A nanobody against an N-acetyltransferase domain protein, mutation by mutation

The target is the N-acetyltransferase domain-containing protein from Eubacteriales, and the sequence shown may be one domain of it.

Target sequence: MQENLYEINSISYQIRIVKECDLDSLLLVKSDASIHADRFQQQNNGKAVYFGAFINNCAVGYVLLSLDNKEDVMPYTNQEKCADMIDLLVIEPLRNYGIGTRLSLVCEKYCKEAAIPYLGLDVNPTDNSAAKRLYERLGYHAVGELHLDGVYEYTDEQGNQGKYEDCCIDMIKRV

The binder is a nanobody, numbered straight along its chain. Starting design: EVQLVESGGGLVQAGGSLRLSCVASGIPSLSNALAWYRQPPGNERDWVATILGTRTTYADSVKGRFTVSRDNAKNTLYLQMNSLEPEDTATYYCWDIVGNIWGQGTLVTVSS

The predicted pose of the binder on its target:
């Protein structure tokens, strides 16, 4: 696999597959060591490819490309295999410069080269409508119904308990 | 050794203004990718503002009140903070993203 160099405003960055030595740097993007270790293990087991975006080996973004079939979308892919882009994230200072789009395009290229005919993702169409519109411009379309993706409990500043329900729709593209 | 040094912090009344500076030492120039972060007491660091080349972006909480800028001749990054609120109380850090170099921080305290 060739590593790809990209530029934003004369700043060079690289998108490449995460190596074990990168795991500490990924904490800058999401401060959860166990999730990065688990994703690296999925990659070692051939179940996923963990892509990162790096400036001088400092992680500034990532996406997990799960190679397990995205079963819920099978009626919409004519039963053909669909990989899944999971938890695409770019650090706040570098958002809206196109790094996230580039991460998704690298996933598409991987799927094309691996003969995986579809690529999908989940998006919350209410809370992340800008992301949904971006993926539509990139050729993805929504399929199926809204589904509960997760329930996140929190305690507010006053000590009150609350819930956040992340309702998402699947989006797919033939790559 | 390369270091970033913030200055300009201090105590200010709510509604007031401060200008923070971040100066690089040990290198000829700051990179084209620079950010300000802040760490409120007892909390994690939060992003404040980015300047990437000439393009600036801001966290929603500071938009319209804070302005990031740079002076390439002086090798200095600035943060102009206006209409300060007690919630802006934090240690402010500059970050050179390309070099992955953080400053040591400068404390801003906004009194009510």
């Amino acid at each position: 696999m060739q590593e790809n160099l990209y530029e934003i405003n004369s700043i060079s960055y690289q998108i490449r597959i995460v190596k074990e030595c990168d795991l500490d740097s990924l904490l800058l993007v999401k401060s959860d060591a166990s999730i990065h270790a688990d994703r690296f293990q999925q990659q070692n087991n051939g179940k996923a490819v963990y892509f990162g975006a790096f400036i001088n080996n400092c992680a500034v973004g990532y996406v997990l490309l799960s190679l397990d079939n995205k079963e819920d979308v099978m009626p919409y892919t004519n039963q053909e295999k669909c990989a899944d882009m999971i938890d695409l994230l770019v650090i706040e200072p570098l958002r809206n410069y196109g790094i996230g789009t580039r991460l998704s395009l690298v996933c598409e290229k991987y799927c094309k080269e691996a003969a995986i005919p579809y690529l999908g993702l989940d998006v919350n169409p209410t809370d992340n409508s800008a992301a949904k519109r971006l993926y539509e411009r990139l050729g993805y379309h929504a399929v199926g119904e809204l589904h509960l993706d997760g329930v996140y409990e929190y305690t507010d500043e006053q000590g009150n308990q609350g819930k956040y329900e992340d309702c998402c729709i699947d989006m797919i593209k033939r790559v | 050794e390369v270091q970033l040094v913030e200055s300009g912090g201090g105590l200010v009344q709510a509604g007031g203004s401060l200008r923070l500076s971040c100066v690089a030492s040990g290198i000829p120039s700051l990179s084209n990718a620079l950010a300000w972060y802040r760490q409120p007491p007892g909390n994690e660091r939060d992003w404040v503002a980015t300047i990437l080349g000439t393009r600036t972006t801001y966290a929603d909480s500071v938009k319209g009140r804070f302005t990031v800028s740079r002076d390439n001749a002086k090798n200095t990054l600035y943060l102009q903070m206006n209409s300060l609120e007690p919630e802006d109380t934090a240690t402010y850090y500059c970050w050179d993203i390309v070099g992955n170099i953080w400053g040591q921080g400068t404390l801003v305290t906004v009194s009510s």

Whether a mutation strengthens, weakens or preserves binding is judged here by computation, and the structures are computed too; nothing is measured.

Problem: The starting design is the first parent sequence. Take two mutations together, N to W at position 32 in CDR1 and W to L at position 95 in CDR3. What happens to predicted binding when one loop gains a large aromatic ring and another gives one up?

Solution: The pair is predicted to be damaging, so the parent sequence stays. In the parent, N32 rests against the target's I11 and W95 against the target's I91. The model places neither new side chain reliably. Losing the broad tryptophan surface beside I91 may be part of the cost, but the two mutations can't be separated here.

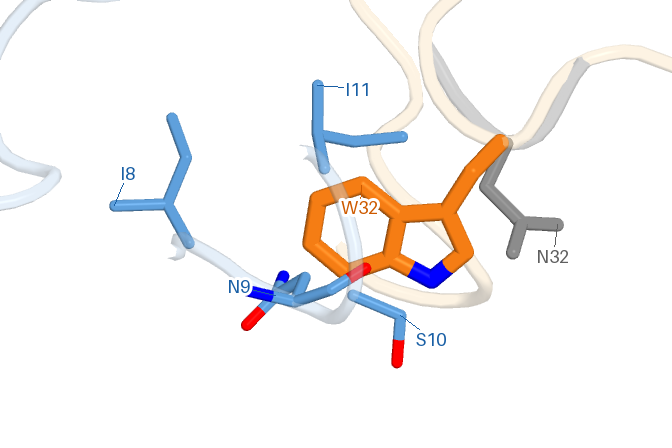
N32W beside target residues I8, N9, S10 and I11, with the old side chain gray, the new one orange and the target blue. Dashes in these pictures mark polar contacts in a single prediction; a bond that most other predictions lack is treated as absent in the text.

Problem: Now return to the same parent and combine T to Y at position 57, in CDR2, with W to V at position 95. Can a larger side chain in one loop offset a smaller one in another?

Solution: This variant is expected to hurt binding, and it is set aside. T57 makes only slight contact with the target's P93 and Y97, while W95 covers I91. Neither replacement has a position the model is sure of. Valine offers I91 far less surface than tryptophan, which is a plausible reason, though the share owed to Y57 is unknown.

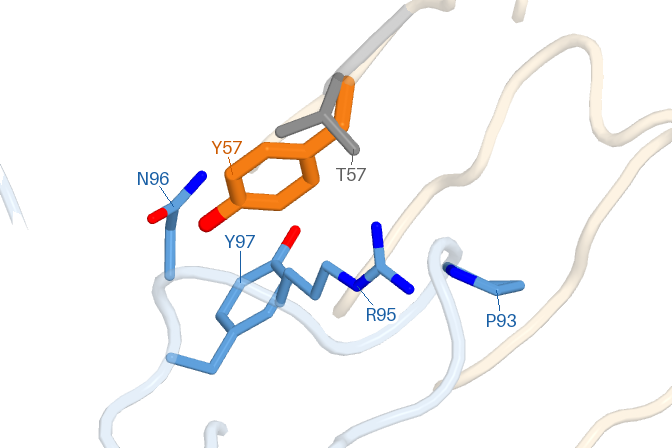
T57Y near target residues P93, R95, N96 and Y97.

Problem: Glycine has no side chain. What if position 53 in CDR2 receives one, through the single mutation G to N?

Solution: The mutation is predicted to be tolerated, with binding about unchanged, and the parent sequence is kept. G53 only grazes the target's N9, so there is little contact to lose. N53 is not placed with confidence, and nothing shows its polar group finding a dependable partner on the target.

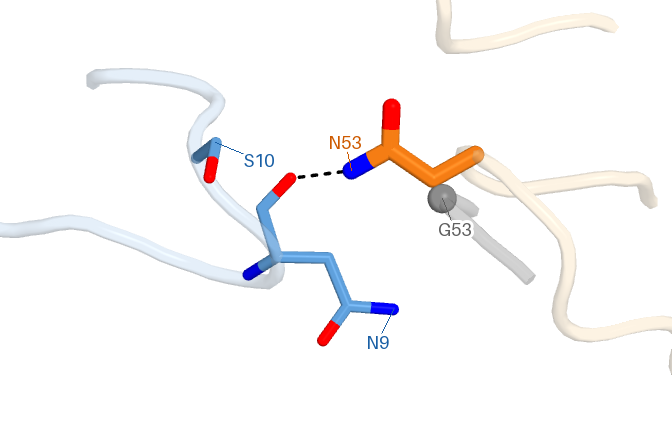
G53N beside target residues N9 and S10.

Problem: Consider I to T at position 97, in CDR3. The side chain becomes smaller and gains a hydroxyl group. Does the interface accept the exchange?

Solution: No; the mutation is predicted to be damaging, and the parent does not change. I97 sits against the target's L94, one greasy side chain on another. T97 has no reliable modelled position. Since threonine is smaller and more polar, it probably covers L94 less well.

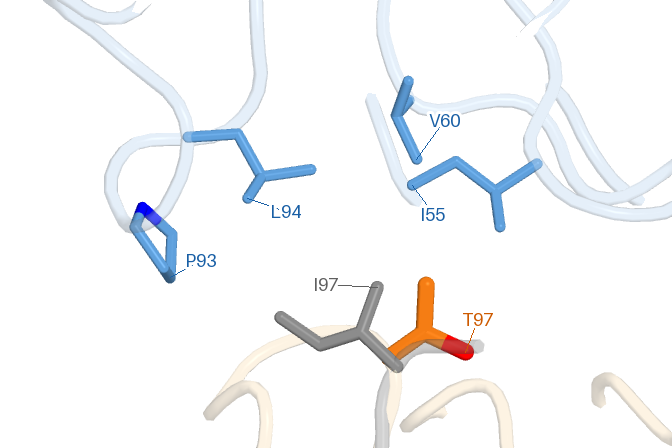
I97T among target residues I55, V60, P93 and L94.

Problem: Next come R to I at position 55, in CDR2, and W to I at position 95. Both new residues are hydrophobic. Is that enough?

Solution: It is not: the pair is expected to hurt, and the parent sequence carries on. R55 uses its side chain to hydrogen-bond to the backbone of the target's N96, and it also lies against Y97. W95 again covers I91. Isoleucine cannot make a side-chain hydrogen bond, so that link must go, but the variant does not say which mutation costs more, and neither isoleucine is confidently placed.

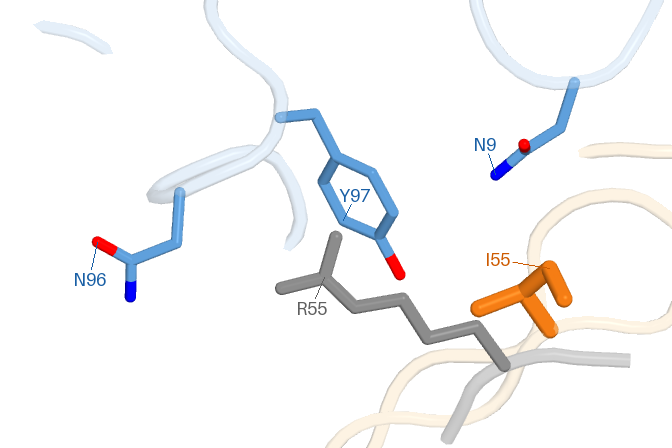
R55I near target residues N9, N96 and Y97.

Problem: Position 52 is in CDR2. What does a modest trim, L to V, do there?

Solution: Binding is predicted to stay about the same, so the mutation counts as tolerated and is not carried forward. This may surprise, because L52 touches the target's I8, N9, L94 and Y97, and its backbone hydrogen-bonds to N9. Valine is still hydrophobic, which may be why the change costs so little. Its own contacts cannot be read with confidence.

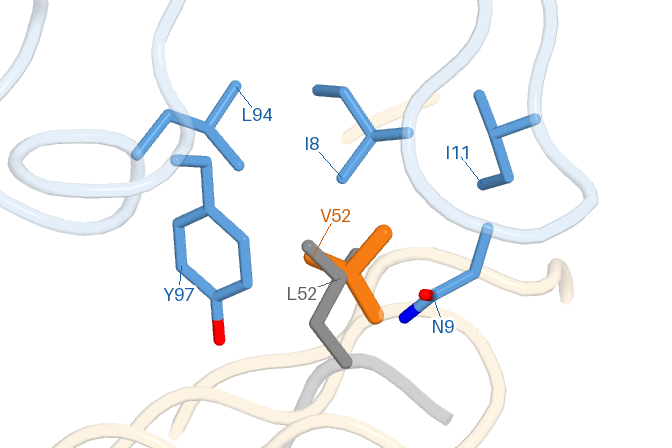
L52V facing target residues I8, N9, I11, L94 and Y97.

Problem: Try N to S at position 32 together with G to M at position 53. One residue shrinks and the other gains a long, flexible side chain. Which way does the balance tip?

Solution: It tips downward. The variant is predicted to be damaging, and the parent sequence remains in place. N32 lies on the target's I11, and serine has less to offer that surface; G53 only brushes N9. With both new residues poorly resolved, the contacts don't settle whether S32, M53 or the combination is at fault.

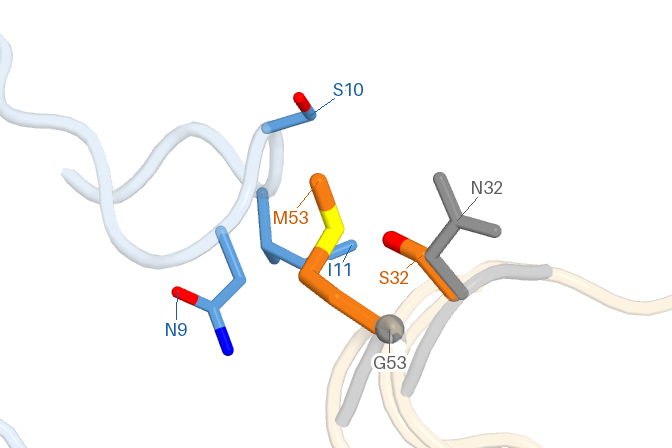
N32S and G53M near target residues N9, S10 and I11.

Problem: Two mutations again: L to N at position 34, in CDR1, and L to F at position 52, in CDR2. What comes of putting an aromatic ring at 52 while 34 turns polar?

Solution: The pair is predicted to be strongly advantageous, and this variant becomes the parent sequence. Position 34 has no lasting contact with the target before or after. F52 keeps the contacts with the target's I8, N9, L94 and Y97 and adds I11, although the backbone hydrogen bond to N9 is gone. Elsewhere, T50 loses its hydrogen bond to the backbone of P93, and V98 loses touch with I55. The larger hydrophobic ring may outweigh these losses, but N34 came with it, so the credit can't be assigned from this variant alone.

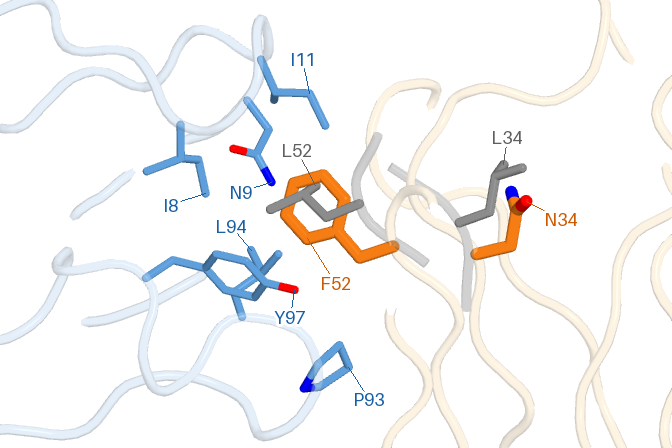
L52F and L34N, with target residues I8, N9, I11, P93, L94 and Y97.

Problem: From the new parent, take A to L at position 33, in CDR1. What does a longer hydrophobic side chain do here?

Solution: It is expected to help, by a clear margin, and the variant becomes the parent sequence. A33 makes only slight contact with the target's I11. L33 rests firmly on I11 and reaches L94 as well. This was a single mutation, so the gain belongs to it, and the likely reason is extra hydrophobic contact.

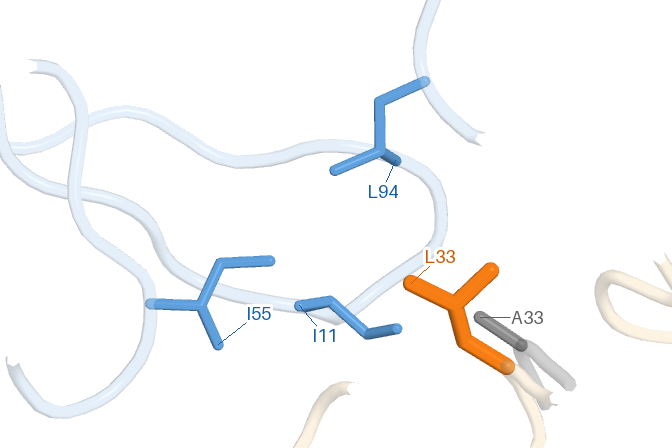
A33L beside target residues I11, I55 and L94.

Problem: Now F to G at position 52 is paired with R to H at position 55. What remains of CDR2's grip when one side chain vanishes and its neighbor shortens?

Solution: Very little, it seems. The pair is predicted to be severely damaging, and the parent stands. F52 covers the target's I8, N9, I11, L94 and Y97, and glycine has no side chain with which to replace any of that. R55 leans on Y97 in this parent, and H55 has no trustworthy position. The loss of the ring is the likelier main cause, though the variant does not prove it.

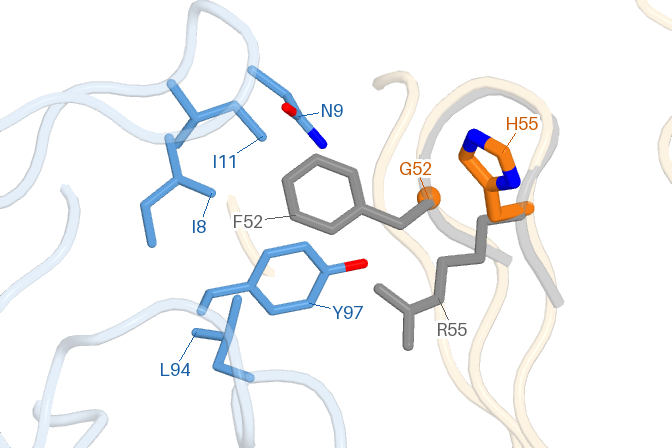
R55H and F52G near target residues I8, N9, I11, L94 and Y97.

Problem: Consider L to I at position 33 along with W to D at position 95. One is a subtle change of shape; the other puts a negative charge where an aromatic ring was. How does the pair fare?

Solution: Badly: a large loss is predicted, and the mutations are dropped. L33 covers the target's I11 and L94, and W95 covers I91. Neither I33 nor D95 is placed confidently. A charged side chain suits a hydrophobic neighbor such as I91 poorly, so D95 is a reasonable suspect, but I33 is not cleared.

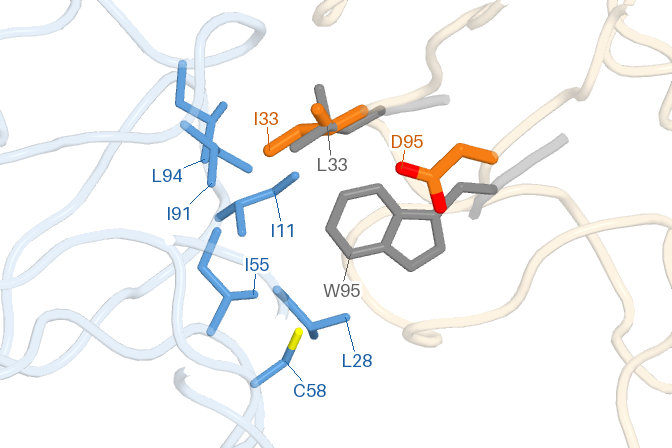
L33I and W95D among target residues I11, L28, I55, C58, I91 and L94.

Problem: What if two positions go back to their original residues, with L to A at 33 and F to L at 52?

Solution: The double reversal is expected to hurt greatly, and the parent is unchanged. It shrinks both side chains that cover the target's I11 and L94, and the new contacts are uncertain. There is a useful clue here: the resulting protein is the starting design plus N34. N34 alone therefore does not account for the parent's predicted advantage.

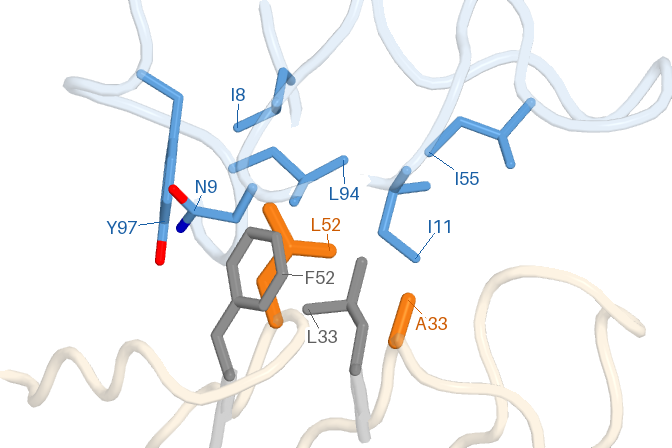
F52L and L33A near target residues I8, N9, I11, I55, L94 and Y97.

Problem: Position 52 once more, now alone: F to Q. Can a polar side chain of fair length stand in for the ring?

Solution: The model says no, and by a wide margin; the mutation is predicted to be highly damaging and is rejected. F52 meets the target's I8, N9, I11, L94 and Y97, a mostly hydrophobic group. Q52 has no dependable pose. Its polar amide is probably a poor match for those neighbors.

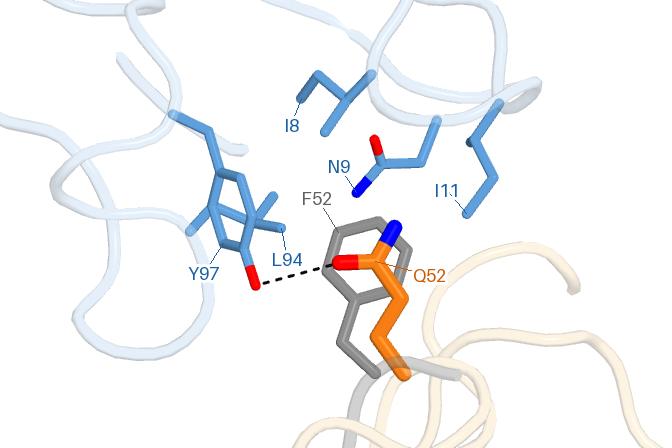
F52Q facing target residues I8, N9, I11, L94 and Y97.

Problem: Take V to Y at position 98, in CDR3. Does a bigger, aromatic side chain help here?

Solution: It is predicted to be damaging, so V98 stays. Yet the contacts look no poorer: V98 touches the target's I11 and its backbone hydrogen-bonds to N56, while Y98 keeps both and adds I55. The contacts do not explain the result. More contact on paper is no guarantee of better predicted binding.

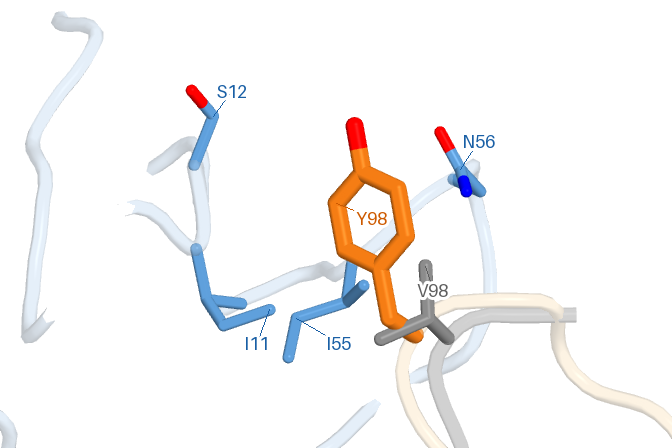
V98Y beside target residues I11, S12, I55 and N56.

Problem: W to L at position 95 now appears by itself. What does the tryptophan contribute?

Solution: Enough to matter: the mutation is expected to hurt, and the parent keeps W95. The tryptophan covers the target's I91, whereas L95 holds no lasting contact with the target. Leucine is hydrophobic but smaller, and it probably falls short of what the large ring supplies.

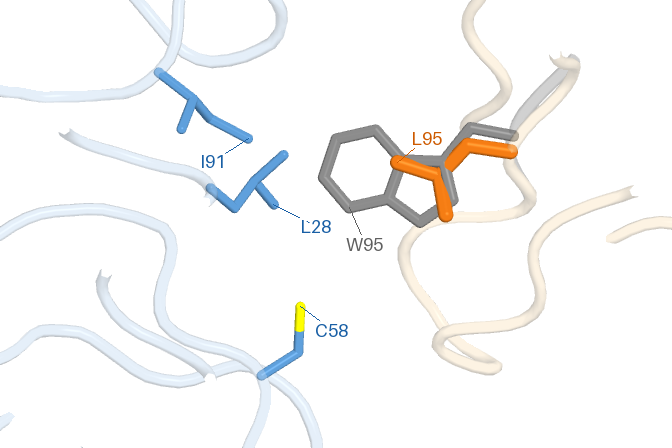
W95L near target residues L28, C58 and I91.

Problem: Consider N to I at position 100, in CDR3. Would a hydrophobic side chain be welcome there?

Solution: Far from it; the mutation is predicted to be severely damaging and goes no further. N100 rests against the target's C58, and I100 cannot be placed reliably. Isoleucine gives up asparagine's polar amide, which may matter, but the known contact does not account for so large a loss.

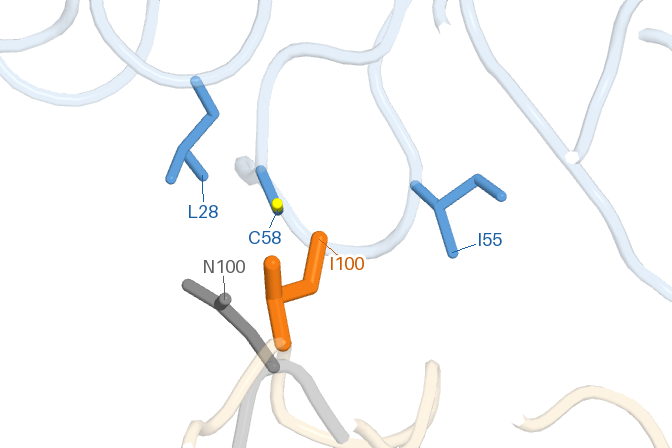
N100I among target residues L28, I55 and C58.

Problem: Finally, L to F at position 33. If leucine serves well there, does a larger aromatic ring serve better?

Solution: It does not. A large loss is predicted, and the parent sequence keeps L33, which covers the target's I11 and L94. F33 has no confident position. The ring may be too bulky for this spot, though the contacts cannot confirm that.

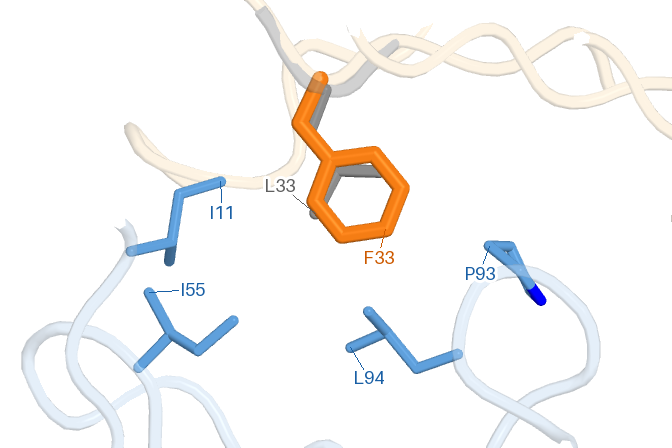
L33F near target residues I11, I55, P93 and L94.

The best design overall is therefore the starting nanobody with L33, N34 and F52, and it is predicted to bind far better than the start. Final design: EVQLVESGGGLVQAGGSLRLSCVASGIPSLSNLNAWYRQPPGNERDWVATIFGTRTTYADSVKGRFTVSRDNAKNTLYLQMNSLEPEDTATYYCWDIVGNIWGQGTLVTVSS

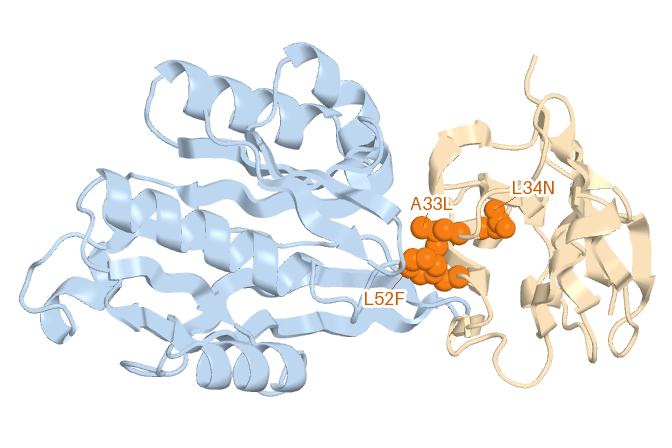
The whole final complex, with the target pale blue, the binder pale orange and the changed side chains as orange spheres.

What does this target want from a binder? The predictions favor hydrophobic side chains of the right size over its I8, I11, L94 and Y97. At binder position 52, phenylalanine looks best. Valine matched leucine in the starting design, but glutamine is strongly disfavored, and glycine fared badly alongside H55. At position 33, leucine improves on alanine and phenylalanine is too much; isoleucine remains unsettled because it was tried only with D95.

In CDR3, the predictions favor keeping W95 against the target's I91. Leucine alone is worse, and valine, isoleucine and aspartate all appeared in losing pairs. I97 should stay hydrophobic rather than become threonine, V98 should not grow into tyrosine, and N100 should not become isoleucine.

Other positions call for more caution. R55 touches the target's Y97 and is worth keeping, but its replacements were tried only in pairs. The same doubt covers changes at N32 and T57. Position 53 tolerates asparagine, while methionine there was tested only with S32. N34 belongs to the best design, but its own effect is unknown. The broad lesson is to fill the hydrophobic surface with side chains that fit, and to avoid assuming that a larger one, or one more contact, will help.